# Reshaping an antibody against a CRM domain-containing protein

The target, a CRM domain-containing protein from Bacillales: MLTATQKRFLRKEAHNIQPIFQVGKGSVSPNLIIQVKEALEARELIKISILQNCEEDKQTVAEKISSRTGADIVQVIGRTIILYKTSVNKQQIKLP

The starting antibody Fv: VH: DVKLQESGGGLVQPGGSLKLSCAASGFTFSSGQMSWVRQTPEKRLEWVAYITLYGGTTYYPDTVKGRFTISRDNAKNTLYLQMNSLKEDTAMYYCARYNNTGGDFYYMDVWGAGTTVTVSS VL: DIQMTQSPSSLSASLGGKVTITCKASQDIDKYLAWYQHKPGKGPRLLIHYDNKRAPGIPSRFSGSGSGRDYSFSISNLEPEDIATYYCLQLDFLNTFGGGTKLEIK

In silico complex, binder last:
């Protein structure tokens, strides 16, 4: 399980990462989930922004993405979701 | 081949605690999310806990939130459910593995045979 | 929470016949729905996922369809092994099972 120290480390690592996906009016789509899974495998730590026209609240959006991808929610802050999932094939981030 | 086996069920008094285990074999345990699901005496199925591949994120329904804790030890291929402050929790408890290999789909595809928890004065 | 209303609660049908079970969600679940078979002494068995996709090894006489809030599950050419209780499960947000349908075969 991710520890409090590991979550703090991941939040720090994510500070300068730019969002690579946007969640808009259609909320969490099947195509978004496929892309998020691929991005997590490639990068392990990603940031998703929630557009102002998104119908669902940010916690619901984060929980849907987390549950469907298996990724851990590192942080939900402002209009941003930070997700982590260790890569099966190419582990890059070493957790403390 | 692919197998999940629950254990740790039994008789417990109201307000008591119990820890369930689920042993996994025949597949890569760390490759999938896991859940606990219970069948009530009324034959209703109720999901009670969810955990991500490495345990960093967990979800619970309001009925058990704050009382139940799901955890996993991937080195031991074992899933756990710590149940505290037991009350209307009599049920058959199942562990289940999620299959998350097909694009955006996920579903609980492998289940154990269950372990019974009875909460009785 | 998303509520699931499953109908009917019980069915009786003849061998070789066809039955249909429905589930209605309290909100749009975008086809994130699965169907399970449950027999005493065993864990539930996945039959259908994502509305209409059969799990591996499940024969084509099991089928699902639907969209939005409304979903149906059918078993054709009923066999004695189909005596069981059937449940829908929504997986759009968290997990909610329908109330179940007990199937008996005369």

The site spans target helices carrying P30, I33, K37 and the stretch from T60 to T69, then runs through a loop at G70 into a strand at D72 and I73. The target's N-terminal region and T86 also take part.

Antibody residues are marked VH or VL and numbered sequentially along each chain. Every structure and binding effect here is computed rather than measured. Each variant is made from the current lead, the best design so far, and compared with it.

## 1. VL positions 32 and 94

Would Y to D at VL position 32, together with L to Y at VL position 94, help or hurt? VL Y32 lies against target R68 and hydrogen-bonds to it, while VL L94 has no consistent contact.

They hurt predicted binding badly, and both are dropped. No reliable binding arrangement emerges. Losing the ring beside R68 may matter, but the edits cannot be judged separately.

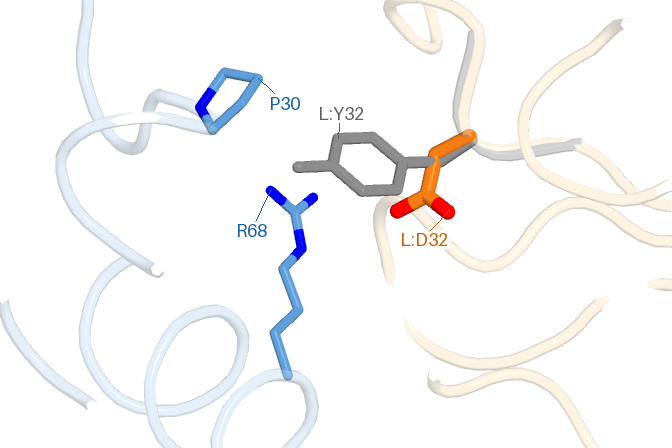
Y to D at VL position 32, overlaid on the earlier pose, with the old side chain gray, the new one orange, and target P30 and R68 blue. Throughout, dashed lines are the polar contacts of just the one model drawn; the text counts only contacts that most of the models share.

## 2. VH position 50

How does Y to N at VH position 50 affect binding? The tyrosine rests on target S67 and hydrogen-bonds to its backbone.

Predicted binding is impaired, so tyrosine stays. The variant cannot be placed with confidence. Asparagine may be too short to fill the tyrosine's space.

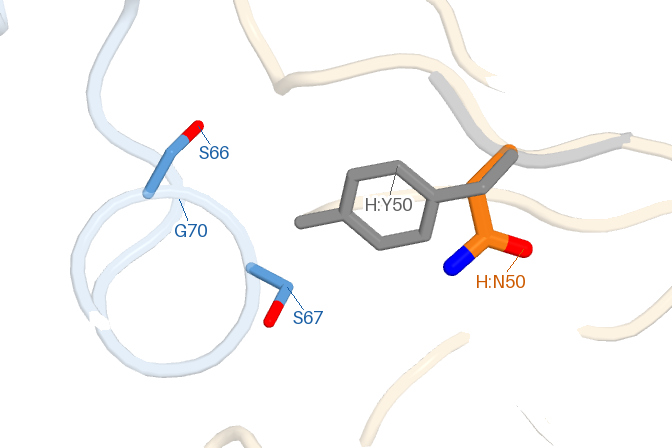
Y to N at VH position 50, overlaid on the earlier pose beside target S66, S67 and G70.

## 3. VH position 53

Is L to P at VH position 53 favourable? This CDR-H2 leucine sits against target G70.

Yes, it is predicted to be favourable, and the variant becomes the current lead. Proline still meets G70, although the backbone of VH N100 loses its hydrogen bond to target K37. The contacts do not explain the gain; proline may stiffen the loop in a useful shape.

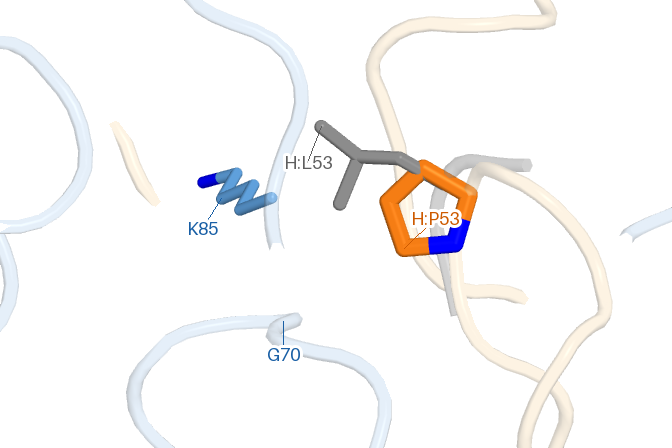
L to P at VH position 53, with target G70 and K85.

## 4. VH position 57

Which should bind more strongly, the current lead or a variant with T to I at VH position 57? The threonine hydrogen-bonds to target D72 through both backbone and side chain, and also to the backbone of target I73.

The current lead is predicted to be far stronger and is kept. The variant has no dependable pose, plausibly because isoleucine puts hydrocarbon where a hydroxyl satisfies polar partners.

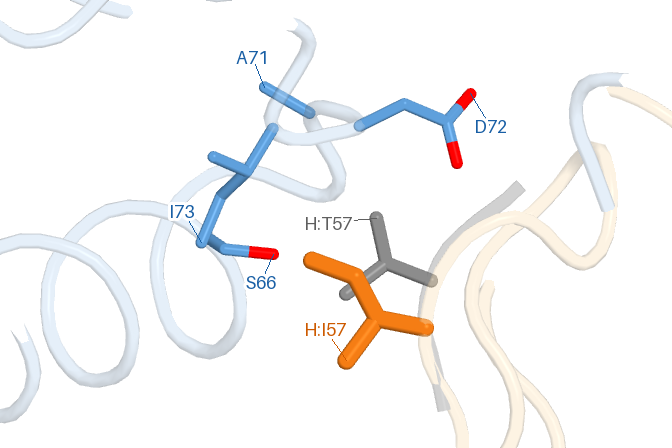
T to I at VH position 57, with target S66, D72 and I73.

## 5. VL position 30

Would D to L at VL position 30 help or hurt? This CDR-L1 aspartate touches target P30.

It hurts predicted binding severely and is discarded. No convincing complex emerges. Leucine might seem a natural partner for proline, so that contact leaves the loss unexplained. Perhaps the negative charge matters near target K64 and R68.

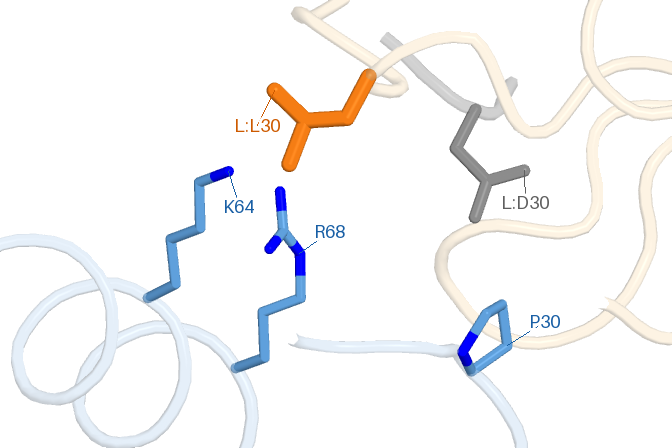
D to L at VL position 30, with target P30, K64 and R68.

## 6. VH position 57

What does T to R at VH position 57 do to binding? The threonine links CDR-H2 to target D72 and I73 through hydrogen bonds.

Modelled binding is greatly impaired, so threonine remains. The variant's placement is uncertain. Arginine could in principle pair with D72, but is probably too long to reproduce threonine's close fit against the strand.

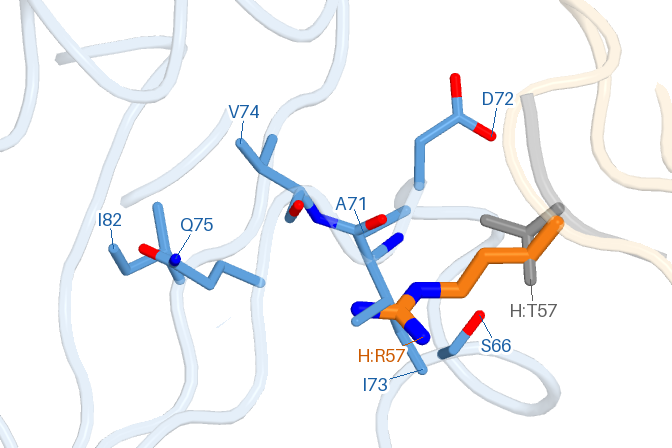
T to R at VH position 57, overlaid on the earlier pose near target D72, I73, V74 and Q75.

## 7. VH position 52

Could T to R at VH position 52 be a favourable edit? This threonine also hydrogen-bonds to target D72.

No, the prediction is strongly unfavourable, and the current lead stands. No trustworthy pose is found. Arginine's bulk may crowd the target loop around G70, outweighing any attraction to D72.

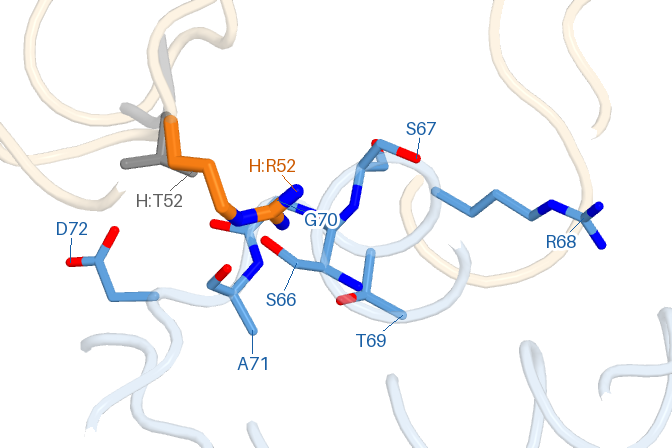
T to R at VH position 52, overlaid on the earlier pose near target S67, G70 and D72.

## 8. VH positions 57 and 59

How does T to M at VH position 57, plus Y to I at VH position 59, compare with the current lead? The threonine bonds to target D72 and I73. The tyrosine lies against target E63 and S66, hydrogen-bonding to the latter.

The current lead is expected to bind much more strongly, so neither edit is kept. The variant's contacts cannot be reliably assigned. Each edit removes a bonding hydroxyl, and either or both could be responsible.

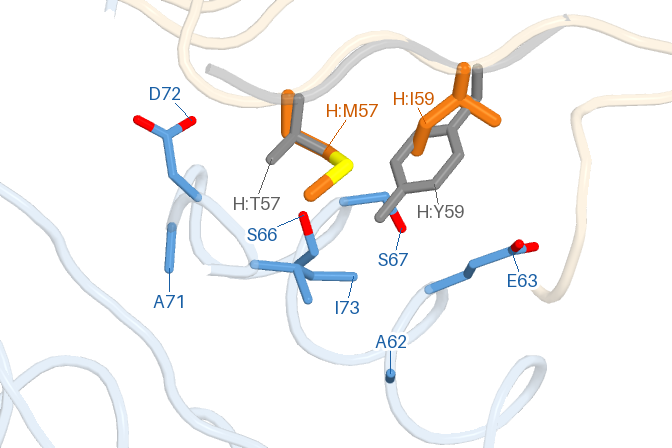
T to M at VH position 57 and Y to I at VH position 59, overlaid on the earlier pose near target E63, S66, D72 and I73.

## 9. VH position 50

Would Y to M at VH position 50 help or hurt? The tyrosine covers target S67 and bonds to its backbone.

Neither, really: predicted binding is about the same, and the current lead stays. The antibody adopts a different pose, however, with methionine just grazing target N31. The tie therefore does not show that methionine can do tyrosine's job at S67.

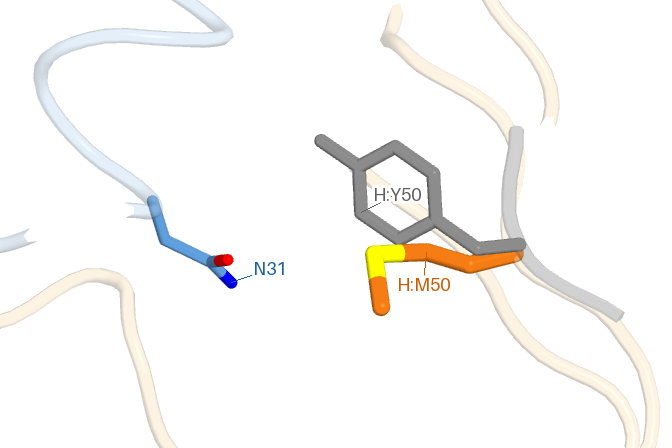
Y to M at VH position 50 near target N31, with the earlier antibody overlaid on the variant's pose.

## 10. VH position 33 and VL position 93

What follows from Q to D at VH position 33 combined with F to L at VL position 93? The glutamine hydrogen-bonds to the backbone of target S67 and touches G70. The phenylalanine leans on target T60 and K64.

Computed binding is sharply impaired, and both edits are dropped. No clear pose emerges. Aspartate cannot donate a hydrogen bond as glutamine does, and leucine offers less surface than phenylalanine, but their shares of the loss are unknown.

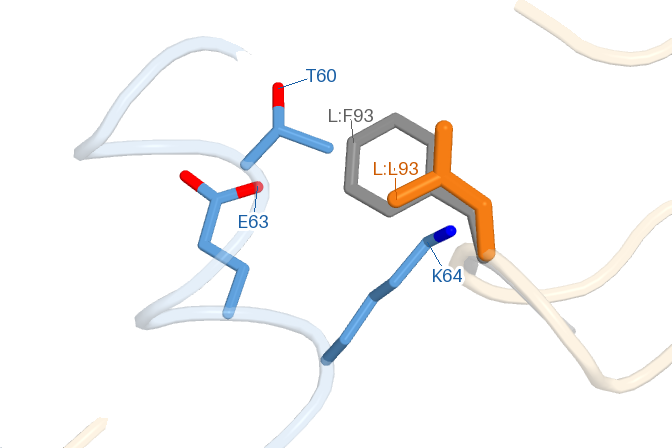
F to L at VL position 93, overlaid on the earlier pose beside target T60, E63 and K64.

## 11. VH position 57

Is T to V at VH position 57 favourable? Valine has nearly the shape of the threonine that bonds to target D72 and I73.

No, it is predicted to be very unfavourable, and threonine is retained. The complex cannot be modelled confidently. Since valine only exchanges a hydroxyl for a methyl, lost hydrogen bonding is the likely cause, which also fits the isoleucine, arginine and methionine variants.

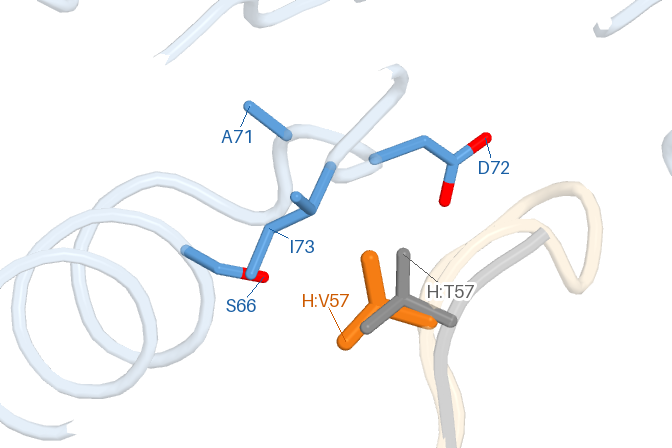
T to V at VH position 57, overlaid on the earlier pose beside target A71, D72 and I73.

## 12. VH position 106

Which comes out ahead, Y to W at VH position 106 or the current lead? This CDR-H3 tyrosine rests against target S67 and R68.

The variant is predicted to bind more strongly and becomes the current lead. Tryptophan keeps both partners, and its broader ring may cover them better. VH N100 regains its backbone bond to target K37 and VH D104 picks up target I33, while VH Y50 and VH Y59 lose their hydrogen bonds to target S67 and S66, respectively.

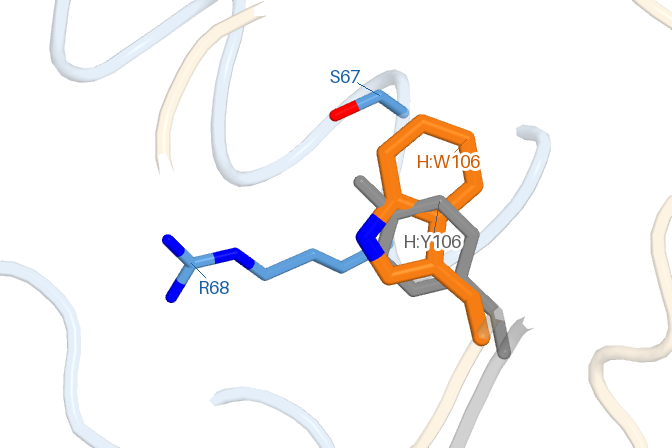
Y to W at VH position 106, with target S67 and R68.

## 13. VH position 33

Would Q to S at VH position 33 help or hurt? This CDR-H1 glutamine bonds to the backbone of target S67 and lies against G70.

It hurts greatly in the prediction, so glutamine stays. The variant finds no credible pose. Serine is polar but probably too short to reach the target backbone, a limitation the earlier aspartate may share.

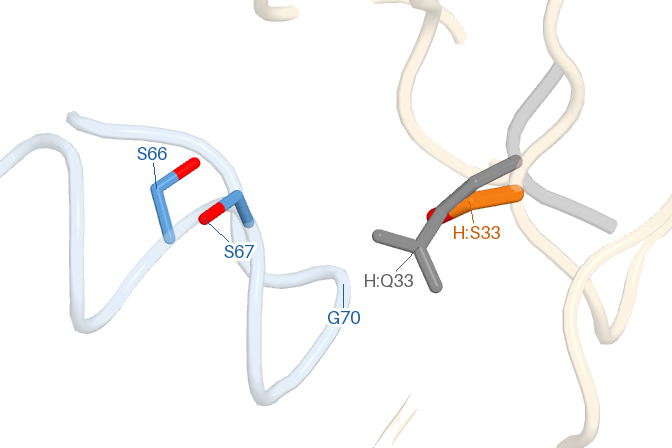
Q to S at VH position 33, with target S66, S67 and G70.

## 14. VH position 100

How does binding respond to N to S at VH position 100? The asparagine's backbone hydrogen-bonds to target K37, and its side chain to both K37 and the backbone of target R68.

Predicted binding is impaired, and the edit is set aside. Serine keeps only its backbone bond to K37, suggesting that the amide's reach matters. Elsewhere, VH Y50 and VH Y59 recover their hydrogen bonds and VH T52 meets target G70, but VH Y54 loses its backbone bond to target L2.

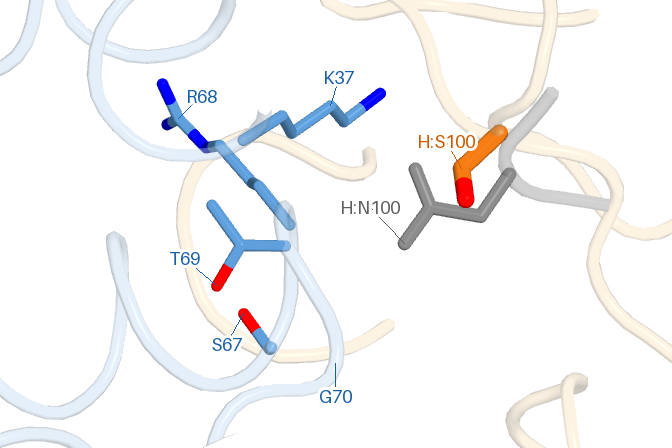
N to S at VH position 100, with target K37, R68 and T69.

## 15. VL position 32

Would Y to F at VL position 32 count as favourable? In the current lead, the tyrosine lies against target R68.

No, it is computed to be unfavourable, so tyrosine stays. Phenylalanine still touches R68, but VH Y54, VH G56 and VH D104 lose contacts with target L2, K7 and I33, respectively, while VH Y50, VH T52 and VH Y59 gain contacts. The local contact does not explain the loss; the hydroxyl may help orient the antibody.

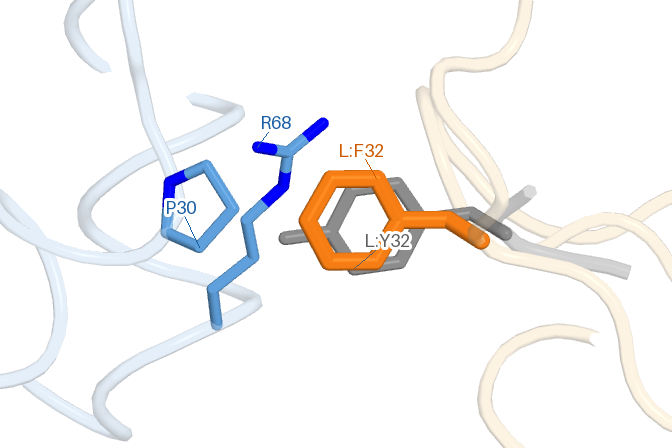
Y to F at VL position 32, with target P30 and R68.

## 16. VH positions 54 and 104

Which should bind more strongly, the current lead or a variant with Y to N at VH position 54 and D to Y at VH position 104? The tyrosine bonds backbone to backbone with target L2 and touches T86. The aspartate sits against target P30, I33 and I34.

The variant is predicted to be far stronger and becomes the current lead. VH N54 keeps the L2 bond and hydrogen-bonds to T86, VH Y104 covers P30, I33 and I34, and framework residue VH S71 now meets target M1. An aromatic ring probably suits that hydrophobic patch better than a charge, and an amide may suit T86, but neither edit can be credited alone.

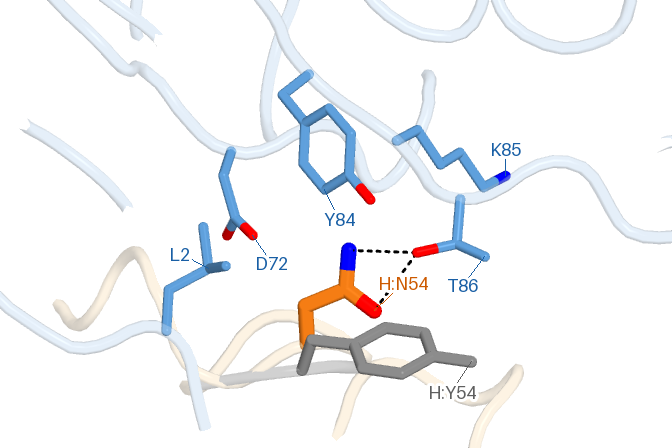
Y to N at VH position 54, with target L2, D72 and T86.

## What does this target want from a binder?

The best design overall carries VH P53, N54, Y104 and W106, with VL unchanged. It has a confidently modelled interface and is predicted to bind far better than the start.

Its sequence: VH: DVKLQESGGGLVQPGGSLKLSCAASGFTFSSGQMSWVRQTPEKRLEWVAYITPNGGTTYYPDTVKGRFTISRDNAKNTLYLQMNSLKEDTAMYYCARYNNTGGYFWYMDVWGAGTTVTVSS VL: DIQMTQSPSSLSASLGGKVTITCKASQDIDKYLAWYQHKPGKGPRLLIHYDNKRAPGIPSRFSGSGSGRDYSFSISNLEPEDIATYYCLQLDFLNTFGGGTKLEIK

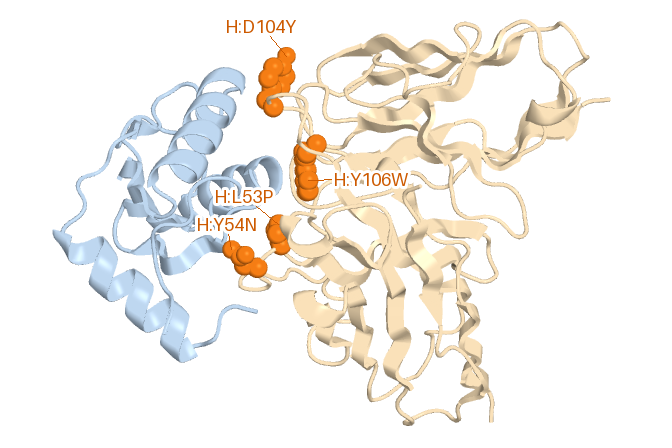
The whole final complex, with the target pale blue, the antibody pale orange, and side chains that differ from the start as orange spheres.

At the target's D72 and I73 strand, the predictions favour small hydroxyl-bearing side chains, as in VH T52 and VH T57. Along the target helix, they favour amides that can reach its backbone, VH Q33 and VH N100, and aromatic cover for S67 and R68 from VH Y50, VH W106 and VL Y32. Proline at VH position 53 suits target G70. VL D30 appears worth keeping, and VL D92, though never edited, forms salt bridges with target K64 and R68. Tyrosine at VH position 104, over target P30, I33 and I34, is favoured jointly with asparagine at VH position 54.

The predictions argue against arginine at either threonine facing D72, hydrophobic replacements for VH T57 or VL D30, shorter side chains at VH positions 33 and 100, asparagine at VH position 50, and removing the hydroxyl from VL Y32.